Our starting design is a nanobody that sits across a helical face of its target, the Tlp homolog protein from Eubacteriales.

Target sequence: MDINMKQTKNPDNRVAEEERVKTKINKTMHNAEVANEILEKTNDDLLKKRLIEKNSRRQDAVRKMKEEIDEDKT

Starting nanobody: QVQLQESGGGLEQPGGSLRLSCATSGVTSGINNIGWYRQAPGKQRELVATFTFRVIPKYADFVEGRFTISRDNAKNTVYLQMNGLRPEDTAVYYCHAERWNPSRYSFDDYWGQGTQVTVSS

In silico complex, binder last:
């Protein structure tokens, strides 16, 4: 299902968006943990490099998503 | 739920070396950061080195290549190898873990009790 990019005028979009961000953080953290488990067990250097790069992007994404949640609470 | 136990601190001369250890126990799934902070008397606690997503090392600028963070997964232990020690490295060193709690959608912080490092000329 494509993400709905349109804002609605009437609902509290802030609450709905915060829940989507939290869900995305959960999925991102799960995927990062799966990658960490593979990294700890593999001897494949190319796979290691790709997983490290993916987890670096995941770290950046989580950092940004945390900032969005924190902005709503300041 | 995450328990952290530091060891390895002590007294050293400038230029000396120490290796700090942080043993982890309890619920360790979901740890996204684990590493070391330090606090000198009268100063705020500051980052020294951390593993992000348990595998990507990050260092504070003042480390200048002198410290190395590493881990031993079989022992659930994270290490800080400190070389080229300076008097300004004198501080209590704390192990820190950040764990994502998916039920609360929040990051929980866990701290050890700290280990003293003293570098005197």
């Amino acid at each position: 299902m494509d993400i709905n990019m349109k804002q609605t005028k009437n609902p509290d979009n802030r609450v709905a968006e915060e829940e989507r961000v939290k869900t995305k953080i959960n999925k991102t953290m799960h995927n990062a943990e799966v990658a960490n488990e593979i990294l700890e067990k593999t001897n494949d250097d190319l796979l290691k490099k790709r997983l490290i790069e993916k987890n670096s992007r995941r770290q950046d994404a989580v950092r940004k998503m945390k900032e969005e949640i924190d902005e709503d609470k300041t | 739920q995450v328990q952290l136990q530091e060891s390895g601190g002590g007294l050293e001369q400038p230029g000396g070396s120490l290796r700090l250890s942080c043993a982890t126990s309890g619920v360790t799934s979901g740890i996204n950061n684990i590493g070391w902070y330090r606090q000198a008397p009268g100063k705020q606690r500051e980052l020294v080195a951390t593993f992000t997503f348990r595998v990507i090392p990050k260092y504070a600028d003042f480390v200048e290549g002198r410290f190395t963070i590493s881990r031993d997964n079989a022992k659930n232990t994270v290490y800080l190898q400190m070389n080229g020690l300076r008097p300004e490295d004198t501080a209590v060193y704390y192990c820190h873990a950040e764990r994502w709690n998916p039920s609360r959608y929040s990051f929980d912080d866990y701290w050890g009790q700290g280990t003293q490092v003293t570098v005197s000329s």

The structures and binding effects here may be plausible, but all are computed, not measured. Numbering runs sequentially along each chain, with no antibody scheme.

In CDR2, the binder's Phe53 lies against five target residues, while Arg54 pairs with the target's Glu33 and Glu40. CDR3 lays Trp100, Tyr105 and Phe107 along the neighbouring surface, and CDR1 reaches the target's Met29. Each variant is built on the best design so far, which we call the reference, and compared with it.

## F53T

We begin with F53T. The original ring touches the target's Met29, Ala32, Asn55, Arg58 and Gln59, and the residue makes a backbone hydrogen bond to Asn36. The variant ranks about level with the reference. Threonine keeps only Asn55 and Gln59, and the binder's Val55 leaves target Leu39. A new backbone hydrogen bond from Gly30 to target Glu33 may compensate.

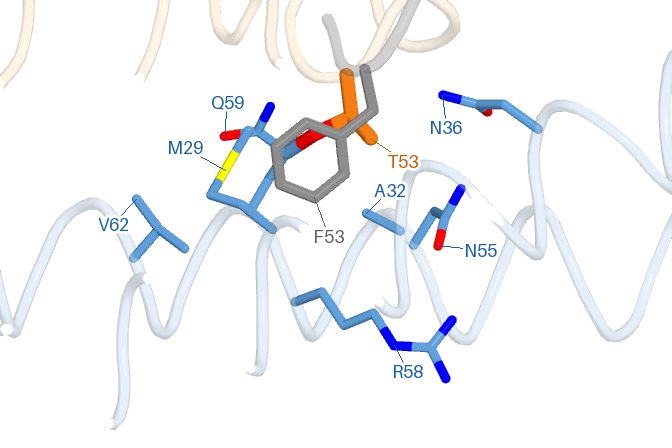
F53T, old side chain in gray and new in orange, with target residues including Met29, Asn55 and Gln59 in blue. Only one of the repeated predictions is pictured each time, with dashes for its possible hydrogen bonds; only those that persist from model to model count as bonds in the text.

## F107H

F107H replaces a ring that rests on the target's Val62 and Lys66. The ranking hardly moves. Histidine only grazes target Met29, so the contacts don't explain why it is tolerated.

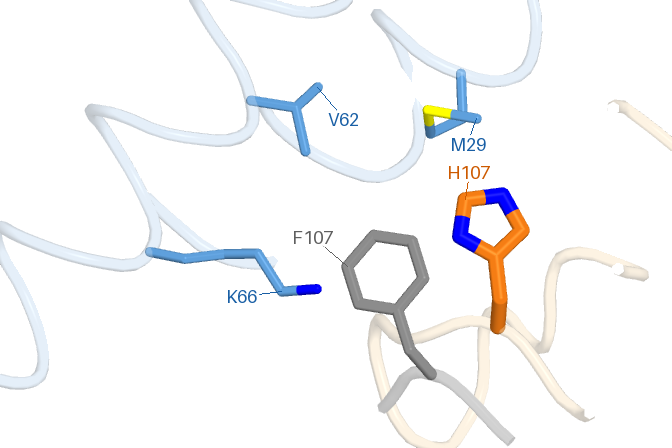
F107H beside target Met29, Val62 and Lys66.

## F107V

F107V trades that same ring, on target Val62 and Lys66, for a small branched side chain. This one ranks lower, and no reliable pose emerges. Valine may be too short to cover the patch.

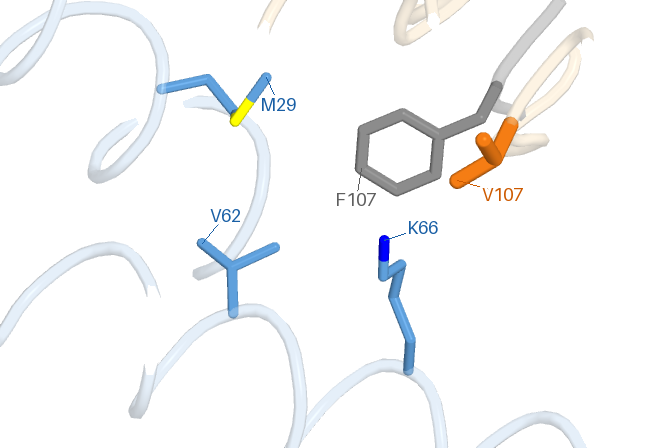
F107V with target Met29, Val62 and Lys66.

## F107E

What about a charge where phenylalanine meets target Val62 and Lys66? F107E ranks about the same, so Phe107 stays. Glutamate forms a salt bridge with Lys66, which the binder's Trp100 now touches too. Charge pairing plausibly substitutes for the lost packing.

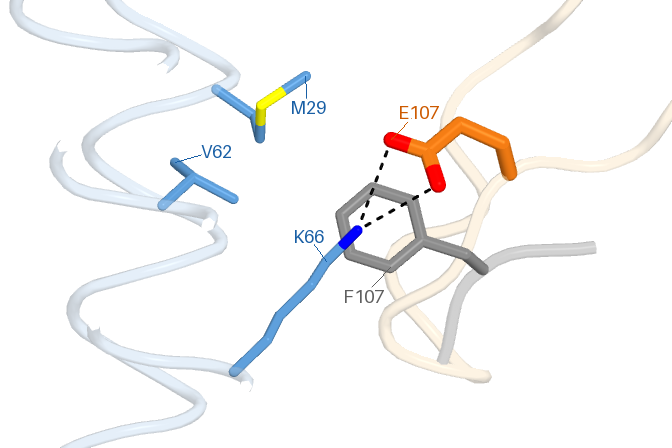
F107E and target residues Met29, Val62 and Lys66.

## W100Q

Trp100 lies against the target's Ile25 and Met29 and hydrogen bonds to Asn26. With W100Q, the design ranks lower and cannot be placed with confidence. Glutamine can also donate a hydrogen bond, which suggests that the broad ring is what it lacks.

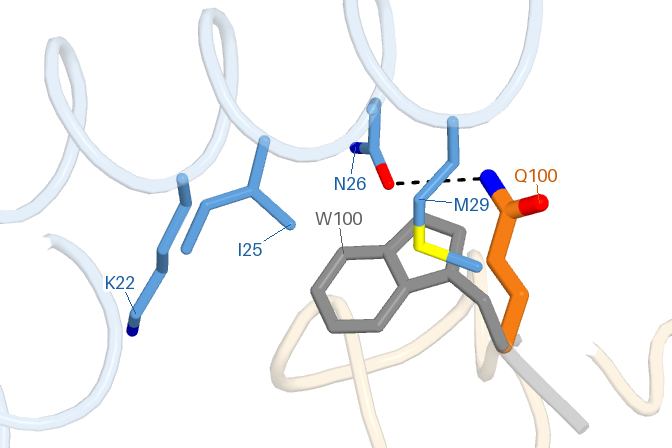
W100Q near target Lys22, Ile25, Asn26 and Met29.

## Y105W

Y105W enlarges a ring that touches the target's Lys22 and Asn26. The result is roughly a tie. Tryptophan contacts Lys22 and Thr23. Elsewhere, hydrogen bonds to target Glu33 and Glu40 appear while the binder's Arg54 loses its bridge to Glu33, changes that may cancel.

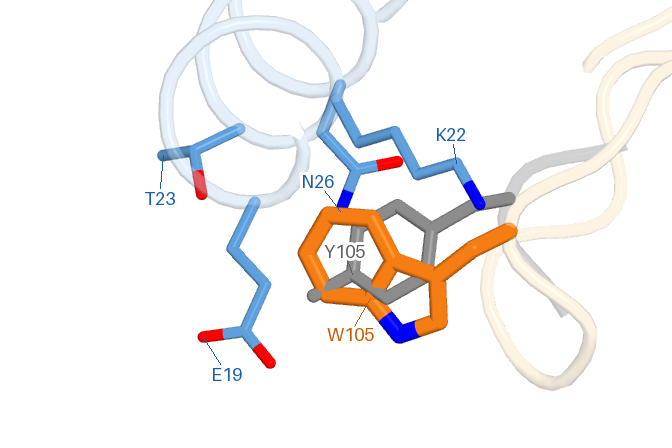
Y105W with target Glu19, Lys22, Thr23 and Asn26.

## P102R

Pro102 makes a backbone hydrogen bond to the target's Asn26. The swap P102R leaves the ranking essentially unchanged. Arginine leans on Asn26 instead and finds no salt bridge, so its charge seems to add little.

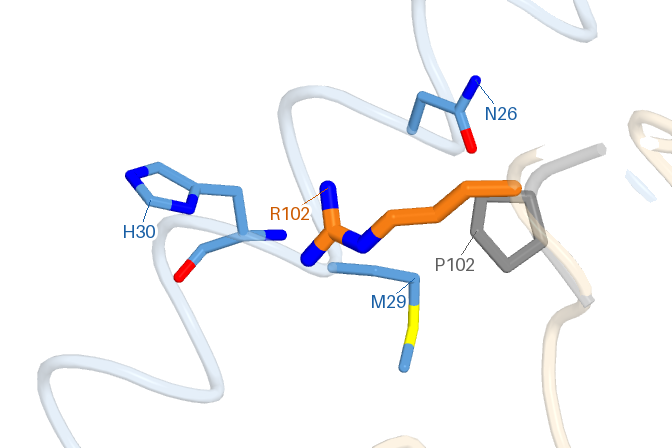
P102R beside the target's Asn26, Met29 and His30.

## Y105P

Y105P takes the aromatic ring away from target Lys22 and Asn26. It ranks alongside the reference, which is still the starting design. Proline keeps Lys22, and the binder's Phe107 picks up target Ile25. A large ring appears dispensable in this setting.

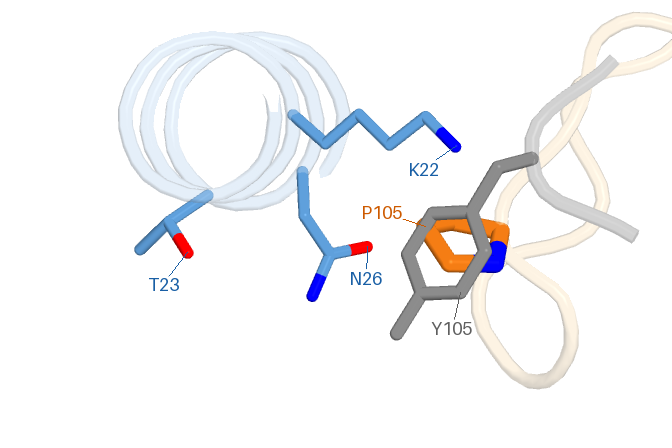
Y105P with target Lys22, Thr23 and Asn26.

## G30H

Over in CDR1, Gly30 only brushes the target's Glu33. G30H ranks higher and becomes the reference. Histidine settles against target Met29 and makes a backbone hydrogen bond to Glu33, while CDR3 gains contacts with Lys22, Thr23 and Ile25. Adding a side chain where there was none probably helps seat both loops.

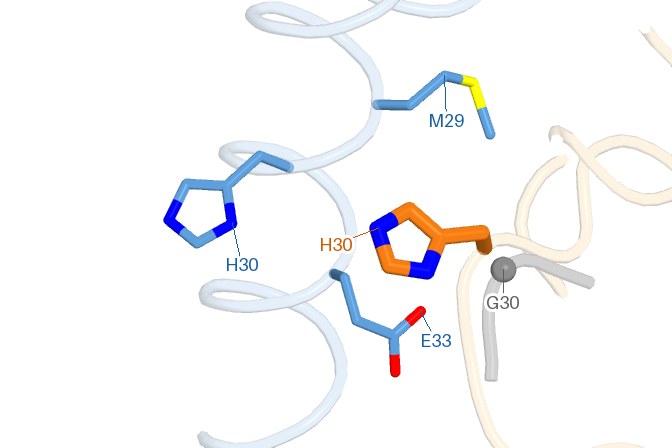
G30H on the binder, facing the target's Met29, His30 and Glu33.

## Y105F

Tyr105 now touches the target's Lys22, Thr23 and Asn26, and Y105F removes just its hydroxyl. The variant ranks lower. Phenylalanine keeps Lys22 and Asn26 but loses Thr23. Since tryptophan and proline were tolerated earlier, any need for the hydroxyl may be specific to this reference.

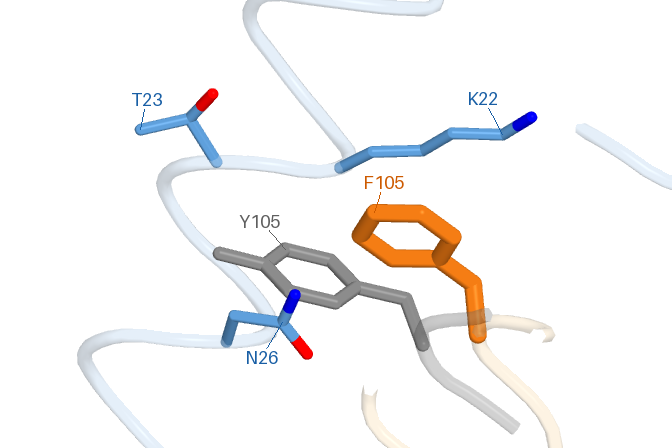
Y105F near target Lys22, Thr23 and Asn26, with the old binder laid onto the new pose.

## S29P

S29P puts proline in place of a serine lying against the target's Glu33. It ranks below the reference. Proline still touches Glu33, but the pose shifts. Despite new contacts elsewhere, the binder's Phe53 loses target Met29 and Arg58, and Thr52 loses target Gln59. A stiffer CDR1 backbone may be unsettling CDR2.

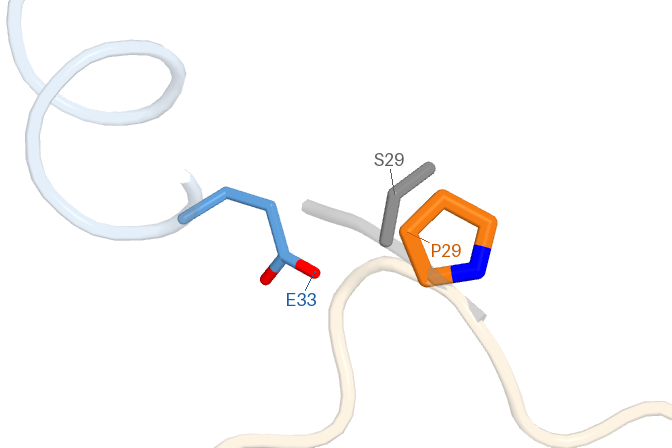
S29P next to target Glu33.

## V55F

Val55 now only skims the target's Asn36 and Leu39. V55F ranks higher, and we carry it forward with G30H. The ring covers Asn36, Leu39 and Glu40, apparently filling space that valine could not. The binder also gains a hydrogen bond from Lys58 to target Gln59 and a salt bridge from Arg71 to target Glu40.

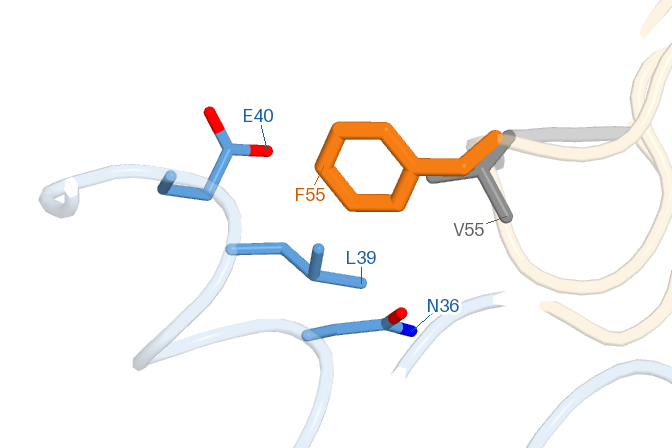
V55F with target Asn36, Leu39 and Glu40.

## K58Q

K58Q changes the lysine that hydrogen bonds to target Gln59. The design ranks lower, although glutamine keeps that bond. The losses lie farther away: the binder's His30 leaves target Met29 and Glu33, and Arg71 loses its salt bridge. The local contacts don't tell us why.

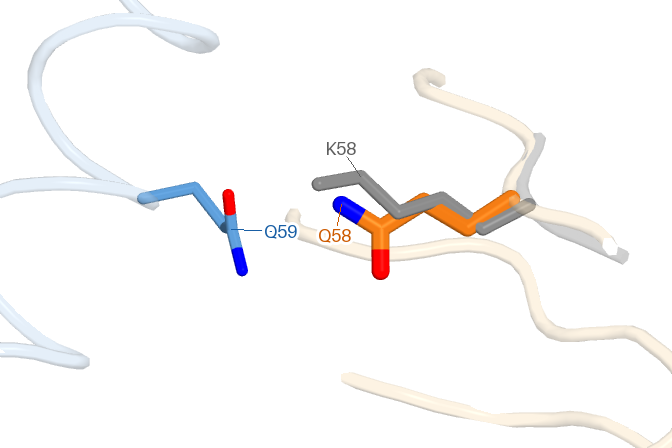
K58Q beside target Gln59.

## I56F

Ile56 rests on the target's Asn55 and Ser56. With I56F the ranking holds about steady, so isoleucine stays. The ring adds target Ile52 and Gln59, but other binder residues lose contacts with Glu40, Gln59 and Val62. The extra bulk seems merely to redistribute contact.

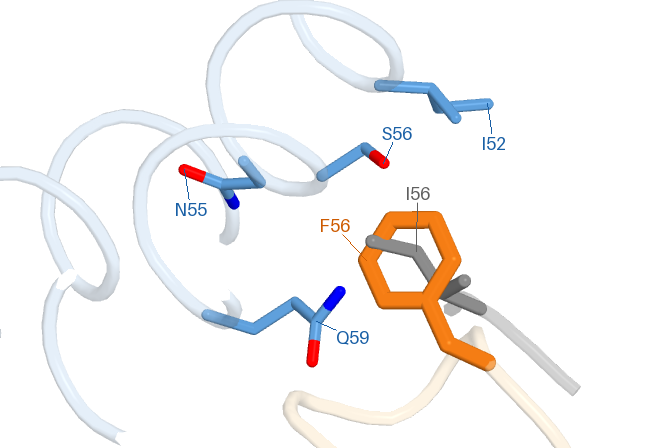
I56F among target Ile52, Asn55, Ser56 and Gln59.

## F107I

Phe107 now spans the target's Ile25, Val62 and Lys66, and F107I keeps the position hydrophobic. It ranks far lower, with no dependable pose. As with valine, a branched aliphatic group seems a poor substitute for a flat ring.

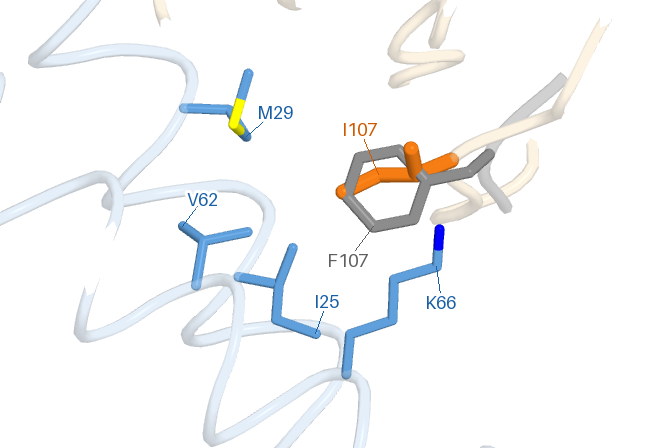
F107I with target Ile25, Met29, Val62 and Lys66.

## R54F

R54F replaces the arginine that forms salt bridges with target Glu33 and Glu40. This variant ranks lower. Phenylalanine contacts target Asn55 and Gln59 instead, and the lost charge pairing is the likely cost.

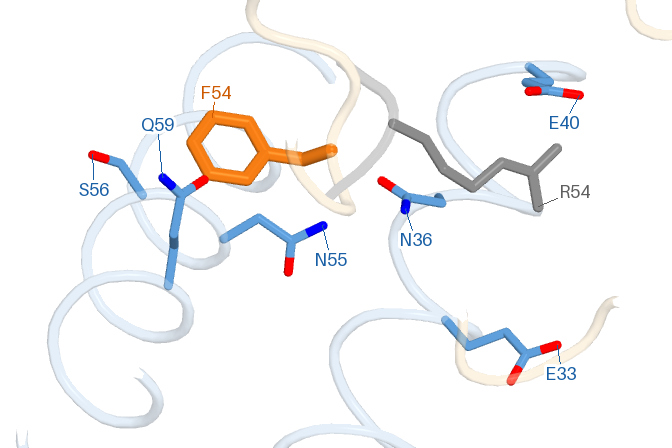
R54F with target residues including Glu33, Glu40, Asn55 and Gln59.

## N32K

Asn32 makes only glancing contact with the target's Met29, Val62 and Lys66. N32K ranks higher and joins the reference. Lysine lies against Val62, though its charge sits close to the like charge of Lys66. Meanwhile the binder's Arg54 gains a bridge to target Glu37, and Phe107 reaches target Met29. These gains presumably outweigh the repulsion.

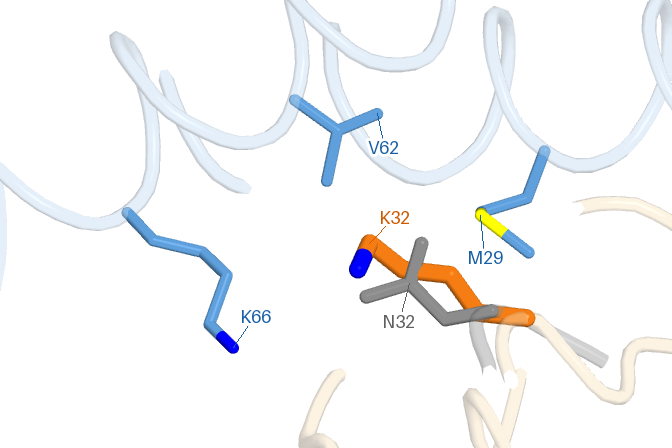
N32K near target Met29, Val62 and Lys66.

## F107M

F107M puts a flexible chain where the ring covers target Ile25, Met29, Val62 and Lys66. The result ranks far below the reference. Methionine holds no lasting contact, and the binder's Glu98 loses its salt bridge to Lys66. Hydrophobicity alone again looks insufficient.

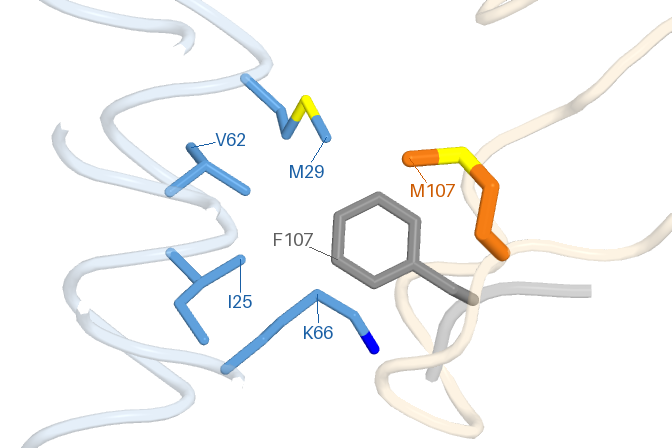
F107M beside target Ile25, Met29, Val62 and Lys66.

## What this target wants

The best design is G30H+V55F+N32K. It ranks far higher than the start, and its interface is predicted with confidence.

Final sequence: QVQLQESGGGLEQPGGSLRLSCATSGVTSHIKNIGWYRQAPGKQRELVATFTFRFIPKYADFVEGRFTISRDNAKNTVYLQMNGLRPEDTAVYYCHAERWNPSRYSFDDYWGQGTQVTVSS

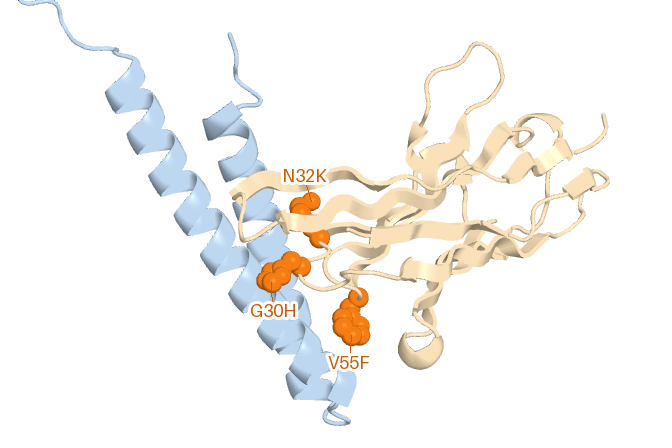
The whole final complex, target in pale blue and binder in pale orange, with the G30H, N32K and V55F side chains as orange spheres.

The predictions favor larger side chains where the binder scarcely reaches the target: His30 against target Met29, Lys32 against Val62, and Phe55 over Asn36 and Leu39. Enlarging residues already in contact, at binder positions 56 and 105, brings no clear gain.

They also favor aromatic rings at binder positions 100 and 107, over the target patch formed by Ile25, Met29 and Val62, and arginine at 54 facing the acidic Glu33, Glu37 and Glu40, with support from the binder's Arg71. Tyr105 and Lys58 are worth keeping. Phe53 makes broad contact, yet threonine does about as well in the starting design, so a large footprint need not make a residue essential.

The predictions disfavor proline at binder position 29, glutamine at 58 or 100, and phenylalanine at 54 or 105. Above all, they argue against aliphatic replacements for Phe107: histidine and glutamate are tolerated in the starting design, but valine, isoleucine and methionine each rank lower where tried.